Mutating an antibody Fv against an ABM domain protein

The target was an ABM domain-containing protein from Actinomycetota: MSKVYLFVAIDVKPGKREAFLEKIKVHGAHIRTEAGCESLEIFNDSQNENQVCVWEVWTNRALWDSHMTNAASAAWQKIAVEYVNGEKITVMNSI

The starting design was an antibody Fv: VH: EVQLVESGGGLVQPGGSLRLSCAASGFTISSDAMNWVRQAPGKGLEWVSWIGPYRGGTYYADSVKGRFTISRDNAKNSLSLQMNSLRDEDTAVYYCARDEVYGYNITIEVWGQGTTVTVSS VL: DIQMTQSPSSVSASVGDRVTITCRASQGISNNLAWYQQKPGKAPKFLIYAFDKLQSGVPSRFSGSGSGTDFTLTISSLQPEDFATYYCLQSYHAPQTFGGGTKVEIK

Backbone model:
């Protein structure tokens, strides 16, 4: 089973990036405790004031799928809808 | 007051189709995850489908996957379940239900009254 | 999928009896367990969330306990209005799954 590498680009509603960062840092800390989360790092886009990016590494696809379907992820969606216009998840291969 | 009201149940032949609707009031349906849960006569509760508020992701029980489609109409503040290729075992009361969030937990808290679907030849 | 094994399937009891109902999960579900009461012809009524937290308006004779995989609903002194079917639900991981139900009947 190969690792899963993700880049998540989050389009945050205008004026809400600072408040959103407070929320996603707490959520990110929780995700780091989940089985299979090997790395999770949160970034501001340096040129787009409305974008937050997340880098994630998961042990395998089954554990990432488990994360995506767990209670904490469902609960996060309720919070995120207030701050986020959309997101794009890019699943990548290592070279 | 938060309320969910299902409609669209009825009698249908095997292989037929039916569309259930669920009208939401007291909250904005796009803000919450929503479920369909069913109960066959004399049987227990069975989760059927889920739709998330944020990314609009959907999940289905294996027993209905490929035949049922959950969707949301935010303008009408309503949830739908399109049921195709119906079978005798799909006979049940169908409940529309909303998730509630408690910290990192979710649960199904708000239920509609149910609408009855009968599939018989 | 997480299987929820609920027992007993039914229990005959008298008013005033202590009734206990158990649910066992096929894997750890942390505290993501809820309990519901359902009377014939009615939607389920939400009783307990996070395994031991009573919903507002639920009488204090209802309590939840357990951990990890083993959970219990207790009715400390059964009342006439408590004759119903009870269900547990895990919400730890999709698909959310119900226990098979426990019918509490008058003896």
């Amino acid at each position: 089973m190969s690792k899963v590498y993700l880049f998540v680009a989050i389009d945050v509603k205008p004026g809400k990036r600072e408040a959103f960062l407070e929320k996603i840092k707490v959520h990110g800390a929780h995700i780091r405790t989940e089985a299979g989360c090997e790395s999770l790092e949160i970034f501001n886009d340096s040129q787009n004031e409305n974008q937050v990016c997340v880098w994630e590494v998961w042990t395998n696809r089954a554990l990432w799928d488990s994360h995506m379907t767990n209670a904490a992820s469902a609960a996060w969606q309720k919070i995120a809808v207030e701050y986020v216009n959309g997101e794009k998840i890019t699943v990548m291969n290592s070279i | 007051e938060v309320q969910l009201v299902e409609s669209g149940g009825g009698l249908v032949q095997p292989g037929g189709s039916l569309r259930l609707s669920c009208a939401a009031s007291g909250f904005t349906i796009s803000s919450d995850a929503m479920n369909w849960v069913r109960q066959a006569p004399g049987k227990g509760l069975e989760w059927v489908s889920w739709i998330g508020p944020y990314r609009g992701g959907t999940y289905y029980a294996d027993s209905v996957k490929g035949r049922f489609t959950i969707s949301r109409d935010n303008a009408k503040n309503s949830l739908s379940l399109q049921m195709n290729s119906l079978r005798d075992e799909d006979t049940a009361v169908y409940y529309c239900a909303r998730d509630e969030v408690y910290g990192y937990n979710i649960t199904i808290e708000v239920w509609g009254q149910g609408t009855t679907v009968t599939v018989s030849s | 999928d997480i299987q929820m094994t609920q027992s007993p399937s039914s229990v005959s009891a008298s008013v005033g009896d202590r009734v206990t109902i158990t649910c066992r999960a096929s894997q750890g579900i942390s505290n993501n367990l809820a309990w519901y009461q359902q009377k014939p012809g009615k939607a389920p009524k939400f009783l307990i969330y996070a395994f031991d937290k009573l919903q507002s308006g639920v009488p204090s004779r209802f309590s939840g306990s357990g951990s990890g995989t083993d959970f219990t609903l207790t009715i400390s002194s059964l009342q006439p209005e408590d004759f119903a079917t009870y269900y547990c639900l895990q919400s730890y991981h999709a698909p959310q799954t119900f226990g098979g139900g426990t019918k509490v009947e008058i003896k």

All structures and shifts in binding described here came from computation, with nothing measured. Residues are numbered sequentially along each chain, not by an antibody scheme.

The Fv sat mainly against a helical stretch of the target. Heavy-chain Asp32 and Arg55 formed salt bridges with target Lys78 and Glu87, respectively, while heavy-chain Pro53 and Tyr54 rested on target Gln77. CDR-H3 covered target Ala72, Ala74 and Ala75, and CDR-L3 hydrogen-bonded to target Ser66, Thr69 and Ala71. Each mutant was built from, and compared with, the best design so far, called the parent sequence.

1. Heavy-chain Gly52Lys placed a long, positive side chain in CDR-H2, where glycine had only grazed target Gln77. Predicted affinity was far lower, and the mutant could not be placed reliably on the target. Lysine's charge or length may have been hard to accommodate.

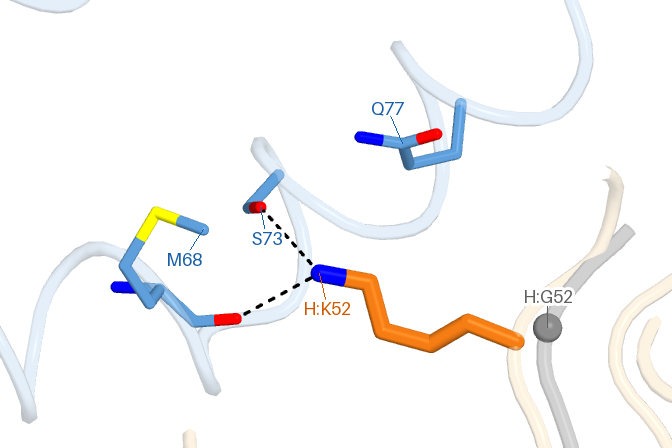
Heavy-chain Gly52Lys, with the old residue gray, the new one orange, and target Met68, Ser73 and Gln77 blue. Here and below, any dashes link polar atoms that lie close in one sampled model; the description keeps to bonds found in a majority of the models.

2. Light-chain Ser91Ile altered a CDR-L3 residue in faint contact with target Ala71. Computed binding fell steeply, leaving no dependable model of the complex. Isoleucine branches close to the backbone and might have crowded the loop.

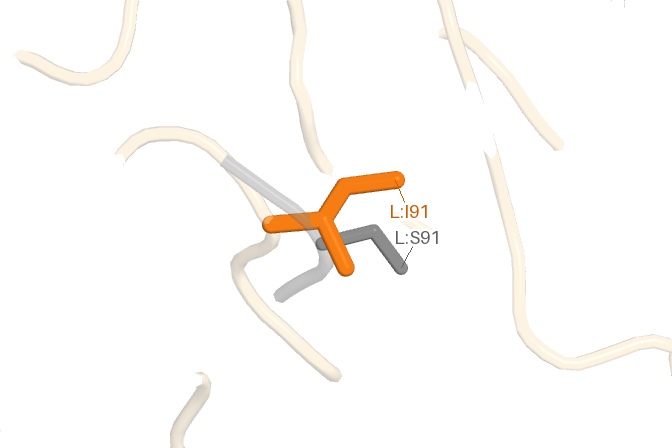
Light-chain Ser91Ile, with no target residue near enough to draw.

3. Heavy-chain Tyr104Glu and Asn105Leu were combined with light-chain Asn32Phe. The tyrosine had lain against target His30 and Ala72, sharing a backbone hydrogen bond with the latter, while both asparagines had brushed target Ala71. The modelled interaction became much weaker. The binding geometry was uncertain, and no single mutation could be blamed.

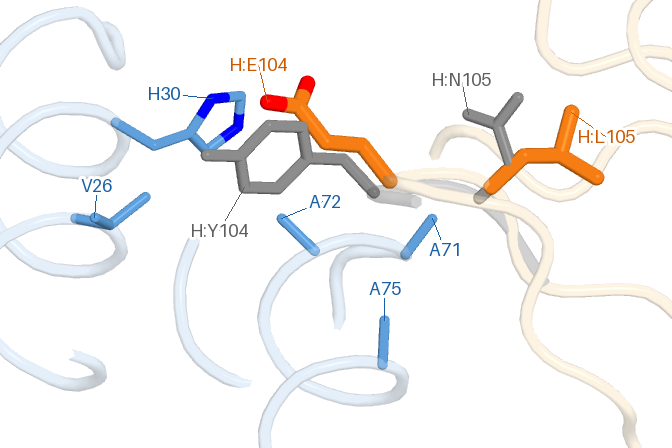
Heavy-chain Tyr104Glu and Asn105Leu, overlaid on the parent's pose near target His30, Ala71, Ala72 and Ala75.

4. Heavy-chain Tyr54Asn and Gly103Ser came with light-chain Tyr92Thr. Heavy-chain Tyr54 had covered target Gln77, Ala80 and Val84 and hydrogen-bonded to Glu87. The glycine had skimmed target Ala75, and light-chain Tyr92 had bonded backbone to backbone with target Ala71. Predicted affinity dropped sharply, and no trustworthy pose emerged. Losing nonpolar surface at heavy-chain position 54 was one possible cause.

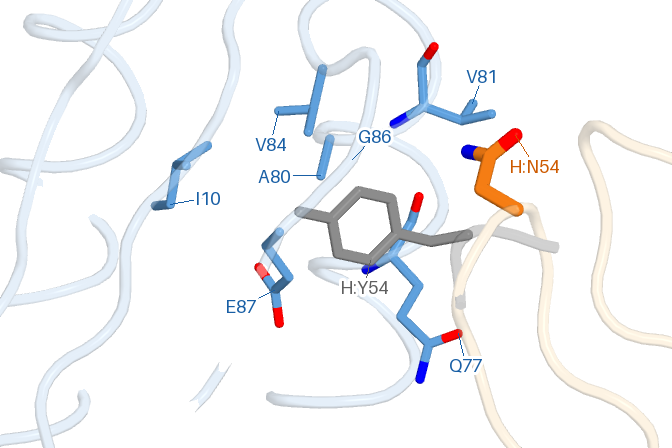
Heavy-chain Tyr54Asn, overlaid on the parent's pose near target Gln77, Ala80, Val84 and Glu87.

5. Heavy-chain Tyr54Asn was next tried with heavy-chain Ile106Val and light-chain His93Gly. The isoleucine had rested on target Ala74 and Ala75, and the histidine had hydrogen-bonded to target Ser66 and Thr69. Computed binding went far down, without a reliable pose. Every mutation shortened a contacting side chain, so the losses may have added up.

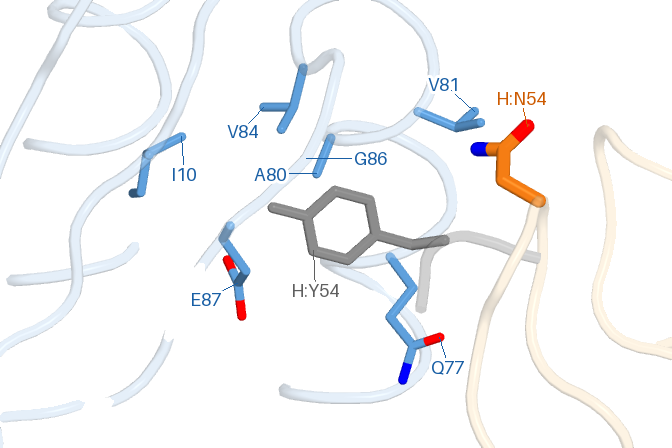
Heavy-chain Tyr54Asn in this mutant, superimposed on the parent's pose beside target Gln77, Ala80, Val84 and Glu87.

6. This mutant carried heavy-chain Tyr54Leu, Gly57Asp and Tyr104Glu. The tyrosines had sat by target Val84 and His30, respectively, while the glycine had no lasting contact. The modelled interaction got stronger, and this became the parent sequence. Leucine gave up the bond to target Glu87 but still covered Ala80 and Val84, and its backbone bonded to Gln77. Aspartate grazed target Met68 and Gln77, glutamate stayed against target His30, and heavy-chain Trp50 gained contact with target Ala74. Leucine plausibly suited the nonpolar patch, though the credit could not be divided.

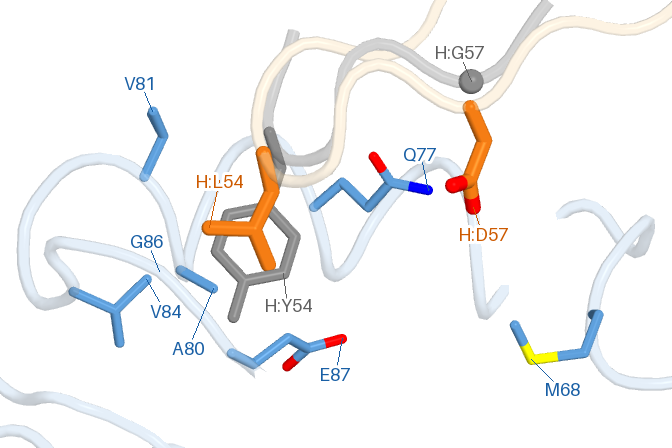
Heavy-chain Tyr54Leu and Gly57Asp beside target Met68, Gln77, Ala80, Val84 and Glu87.

7. Heavy-chain Asp32Glu lengthened the CDR-H1 acid paired with target Lys78. Predicted affinity was lower. The salt bridge survived, but heavy-chain Ser31 and Leu54 lost their backbone hydrogen bonds to target Lys78 and Gln77. The extra methylene probably nudged neighbouring residues out of position.

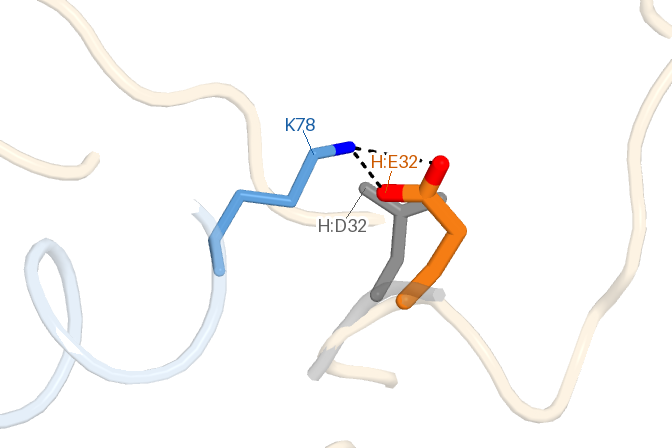
Heavy-chain Asp32Glu beside target Lys78.

8. Heavy-chain Gly52Leu put a nonpolar side chain on the residue skimming target Gln77. Computed binding rose greatly, making this the parent sequence. Leucine settled against Gln77, and heavy-chain Pro53 and Leu54 reached target Val81, although heavy-chain Ser31 lost its hydrogen bond. Leucine likely filled a gap without the cost of burying a charge, which lysine may have incurred in the earlier parent.

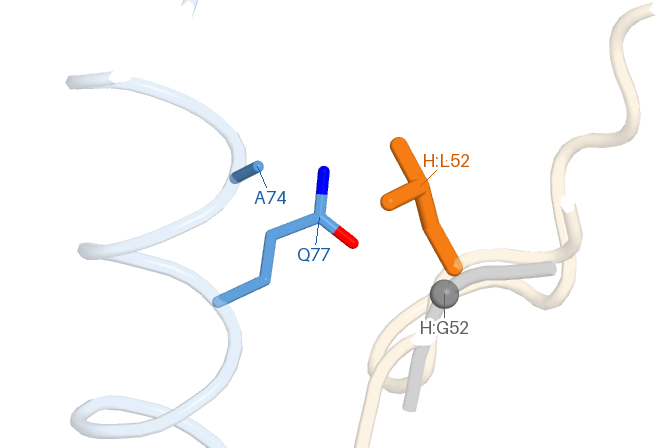
Heavy-chain Gly52Leu beside target Ala74 and Gln77.

9. Heavy-chain Arg55Leu and Val101Asp were joined by light-chain Asn32Tyr. Arginine had engaged target Glu87 and Ile89, valine had lain against target Ala75 and Lys78, and asparagine had brushed target Ala71. The modelled interaction weakened greatly. Tyrosine made fuller contact with Ala71, but the Glu87 salt bridge vanished and aspartate touched only Lys78. Losing both the charge pair and nonpolar contact probably outweighed any gain.

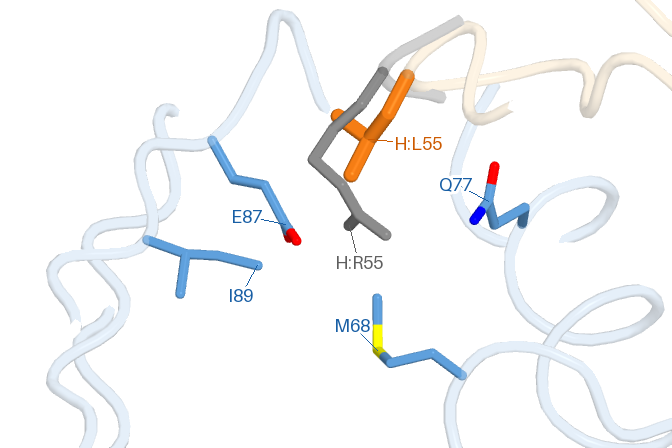
Heavy-chain Arg55Leu beside target Met68, Gln77, Glu87 and Ile89.

10. Heavy-chain Glu104Phe accompanied light-chain Asn32Leu and Ala94Arg. Glutamate had by now only light contacts around target His30, as did asparagine at target Ala71, while alanine had shared a backbone hydrogen bond with target Thr69. Predicted affinity was much lower. Phenylalanine met target Val26 and His30, but CDR-L3 lost its bonds to the target backbone at Ser66, Thr69 and Ala71. Disturbing that loop may have cost more than the ring supplied.

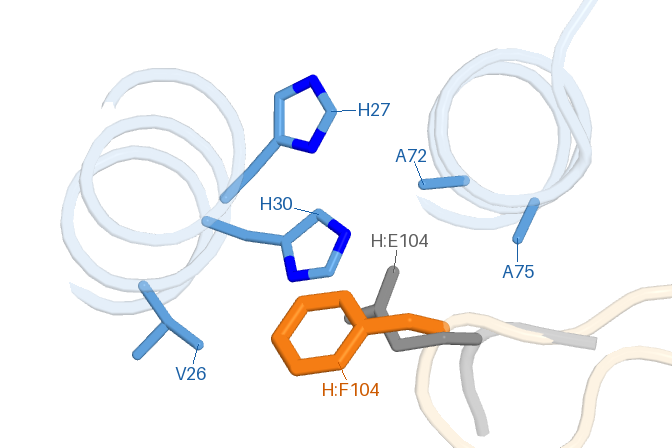
Heavy-chain Glu104Phe beside target Val26, His27, His30 and Ala72.

11. Light-chain His93Lys replaced a ring that touched target Asn70 and hydrogen-bonded to both the side chain and backbone of target Ser66. Computed binding was essentially unchanged, so the parent sequence stayed. Lysine kept the Asn70 contact and the side-chain bond, suggesting that another polar donor could serve here.

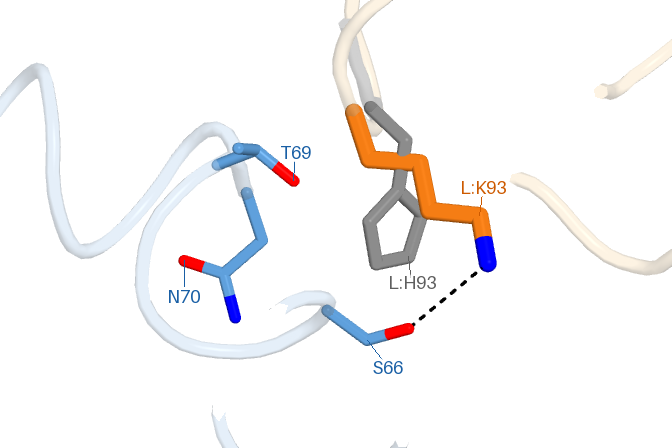
Light-chain His93Lys beside target Ser66, Thr69 and Asn70.

12. Heavy-chain Arg55Ile changed only the residue that paired with target Glu87 and leaned on target Ile89. The modelled interaction was far weaker. Isoleucine still touched Glu87 but lost the salt bridge and the Ile89 contact, as leucine had. Arginine's charge and reach both seemed to matter.

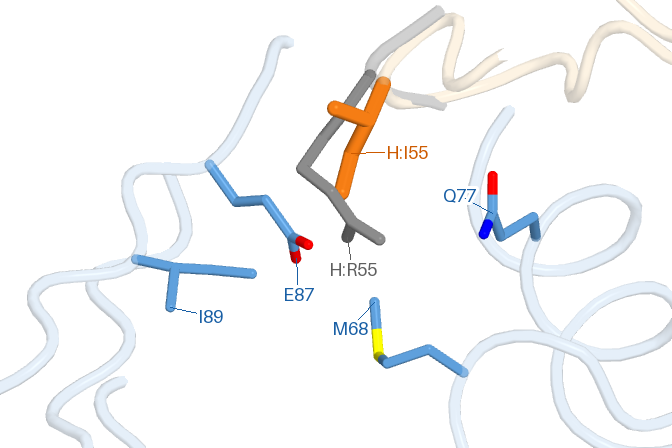
Heavy-chain Arg55Ile beside target Met68, Gln77, Glu87 and Ile89.

13. Heavy-chain Val101Met extended a CDR-H3 side chain lying on target Ala75 and Lys78. Computed binding went down. Methionine kept those contacts and added target Ile79, but heavy-chain Asp32 no longer fitted closely against Lys78. A compact side chain may have left that lysine better placed.

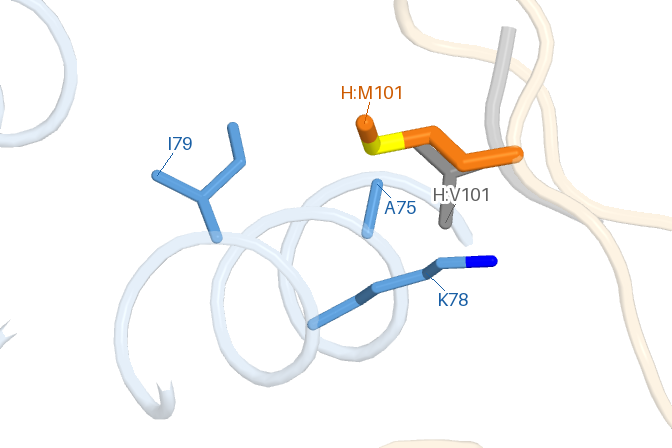
Heavy-chain Val101Met beside target Ala75, Lys78 and Ile79.

14. Light-chain Tyr92Leu removed the ring from a residue whose backbone bonded to that of target Ala71. Predicted affinity held about level, and the mutation was not kept. The bond persisted, presumably because it needed no side-chain atoms.

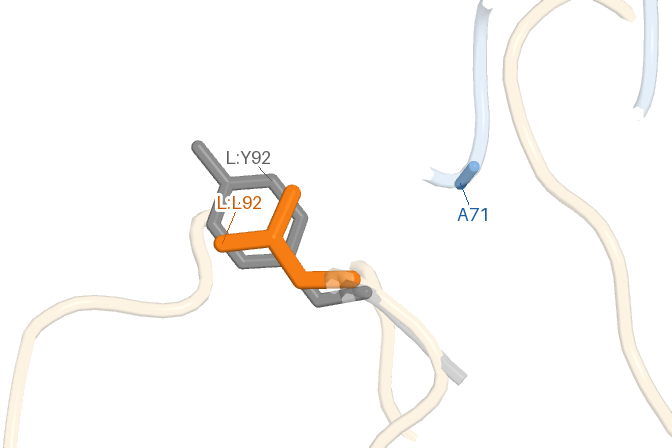
Light-chain Tyr92Leu beside target Ala71.

15. Light-chain Ser91Tyr added a ring where serine had grazed target Ala71. The modelled interaction was about as strong as before, and serine stayed. Tyrosine sat against Ala71, while CDR-H2 gained some contacts and lost others, perhaps cancelling out. Bulk alone thus seemed unlikely to explain the isoleucine result here, although the parent sequence had since changed.

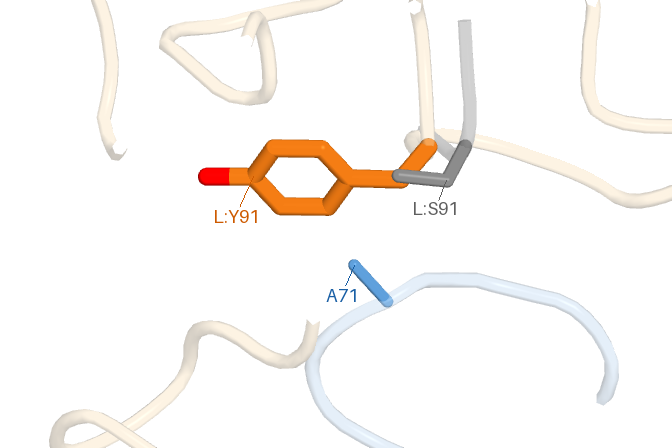
Light-chain Ser91Tyr beside target Ala71.

16. Heavy-chain Ala33Ile enlarged a CDR-H1 residue with no consistent target contact. Predicted affinity was higher, and the mutant became the parent sequence. Isoleucine reached target Ala74, and the backbones of heavy-chain Ser31 and Arg55 gained hydrogen bonds to target Lys78 and Gln77. Filling the space over a small alanine probably steadied both loops.

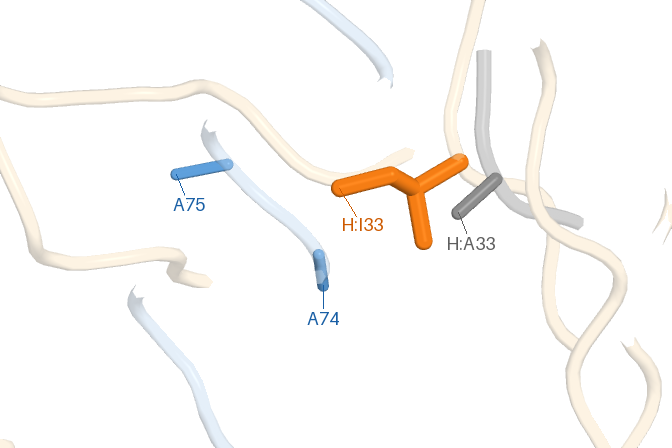
Heavy-chain Ala33Ile beside target Ala74 and Ala75.

17. Light-chain Tyr92Asn put a small polar residue at the position bonded to the backbone of target Ala71. Computed binding scarcely moved, and tyrosine was retained. The bond again survived, consistent with a side chain that contributed little.

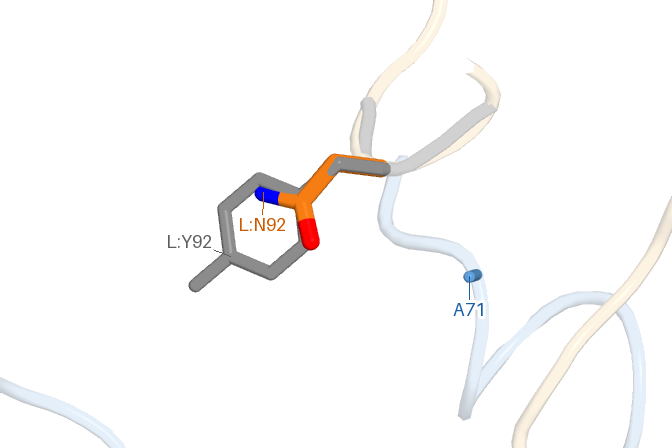
Light-chain Tyr92Asn beside target Ala71.

The best design was mutant 16, with far higher predicted affinity than the start and a confidently modelled interface. It carried heavy-chain Ala33Ile, Gly52Leu, Tyr54Leu, Gly57Asp and Tyr104Glu, with the light chain unchanged.

Its sequence was: VH: EVQLVESGGGLVQPGGSLRLSCAASGFTISSDIMNWVRQAPGKGLEWVSWILPLRGDTYYADSVKGRFTISRDNAKNSLSLQMNSLRDEDTAVYYCARDEVYGENITIEVWGQGTTVTVSS VL: DIQMTQSPSSVSASVGDRVTITCRASQGISNNLAWYQQKPGKAPKFLIYAFDKLQSGVPSRFSGSGSGTDFTLTISSLQPEDFATYYCLQSYHAPQTFGGGTKVEIK

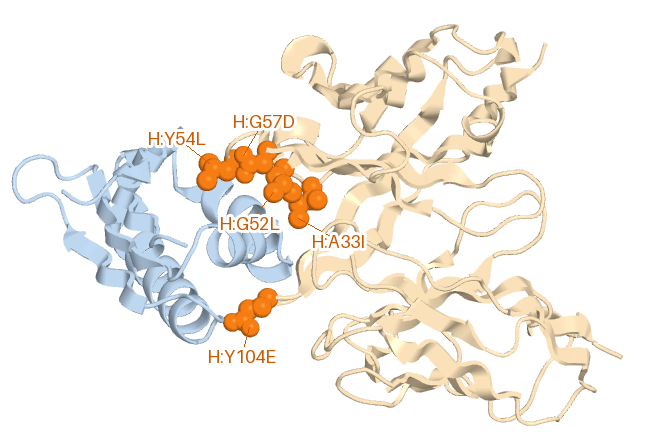
The final complex, with the target pale blue, the binder pale orange and the side chains that differ from the start as orange spheres.

Against this target, the predictions favored aliphatic side chains filling the space over target Ala74 and Gln77. The clearest evidence came from heavy-chain Leu52 and Ile33, each tested alone. Heavy-chain Leu54 on target Val84, Asp57 hydrogen-bonded to target Gln77, and Glu104 on target His30 were supported only as a group.

Around that core, the predictions favored a short acid at heavy-chain position 32 for target Lys78, arginine at heavy-chain 55 for target Glu87, and compact valine at heavy-chain 101 over target Ala75. Light-chain positions 92 to 94 supplied hydrogen bonds, largely involving backbone atoms, with varied side chains tolerated at 92 and histidine or lysine at 93. The changes to avoid were lysine at heavy-chain 52, a nonpolar replacement at heavy-chain 55, longer side chains at heavy-chain 32 or 101, isoleucine at light-chain 91 and, less certainly, asparagine at heavy-chain 54.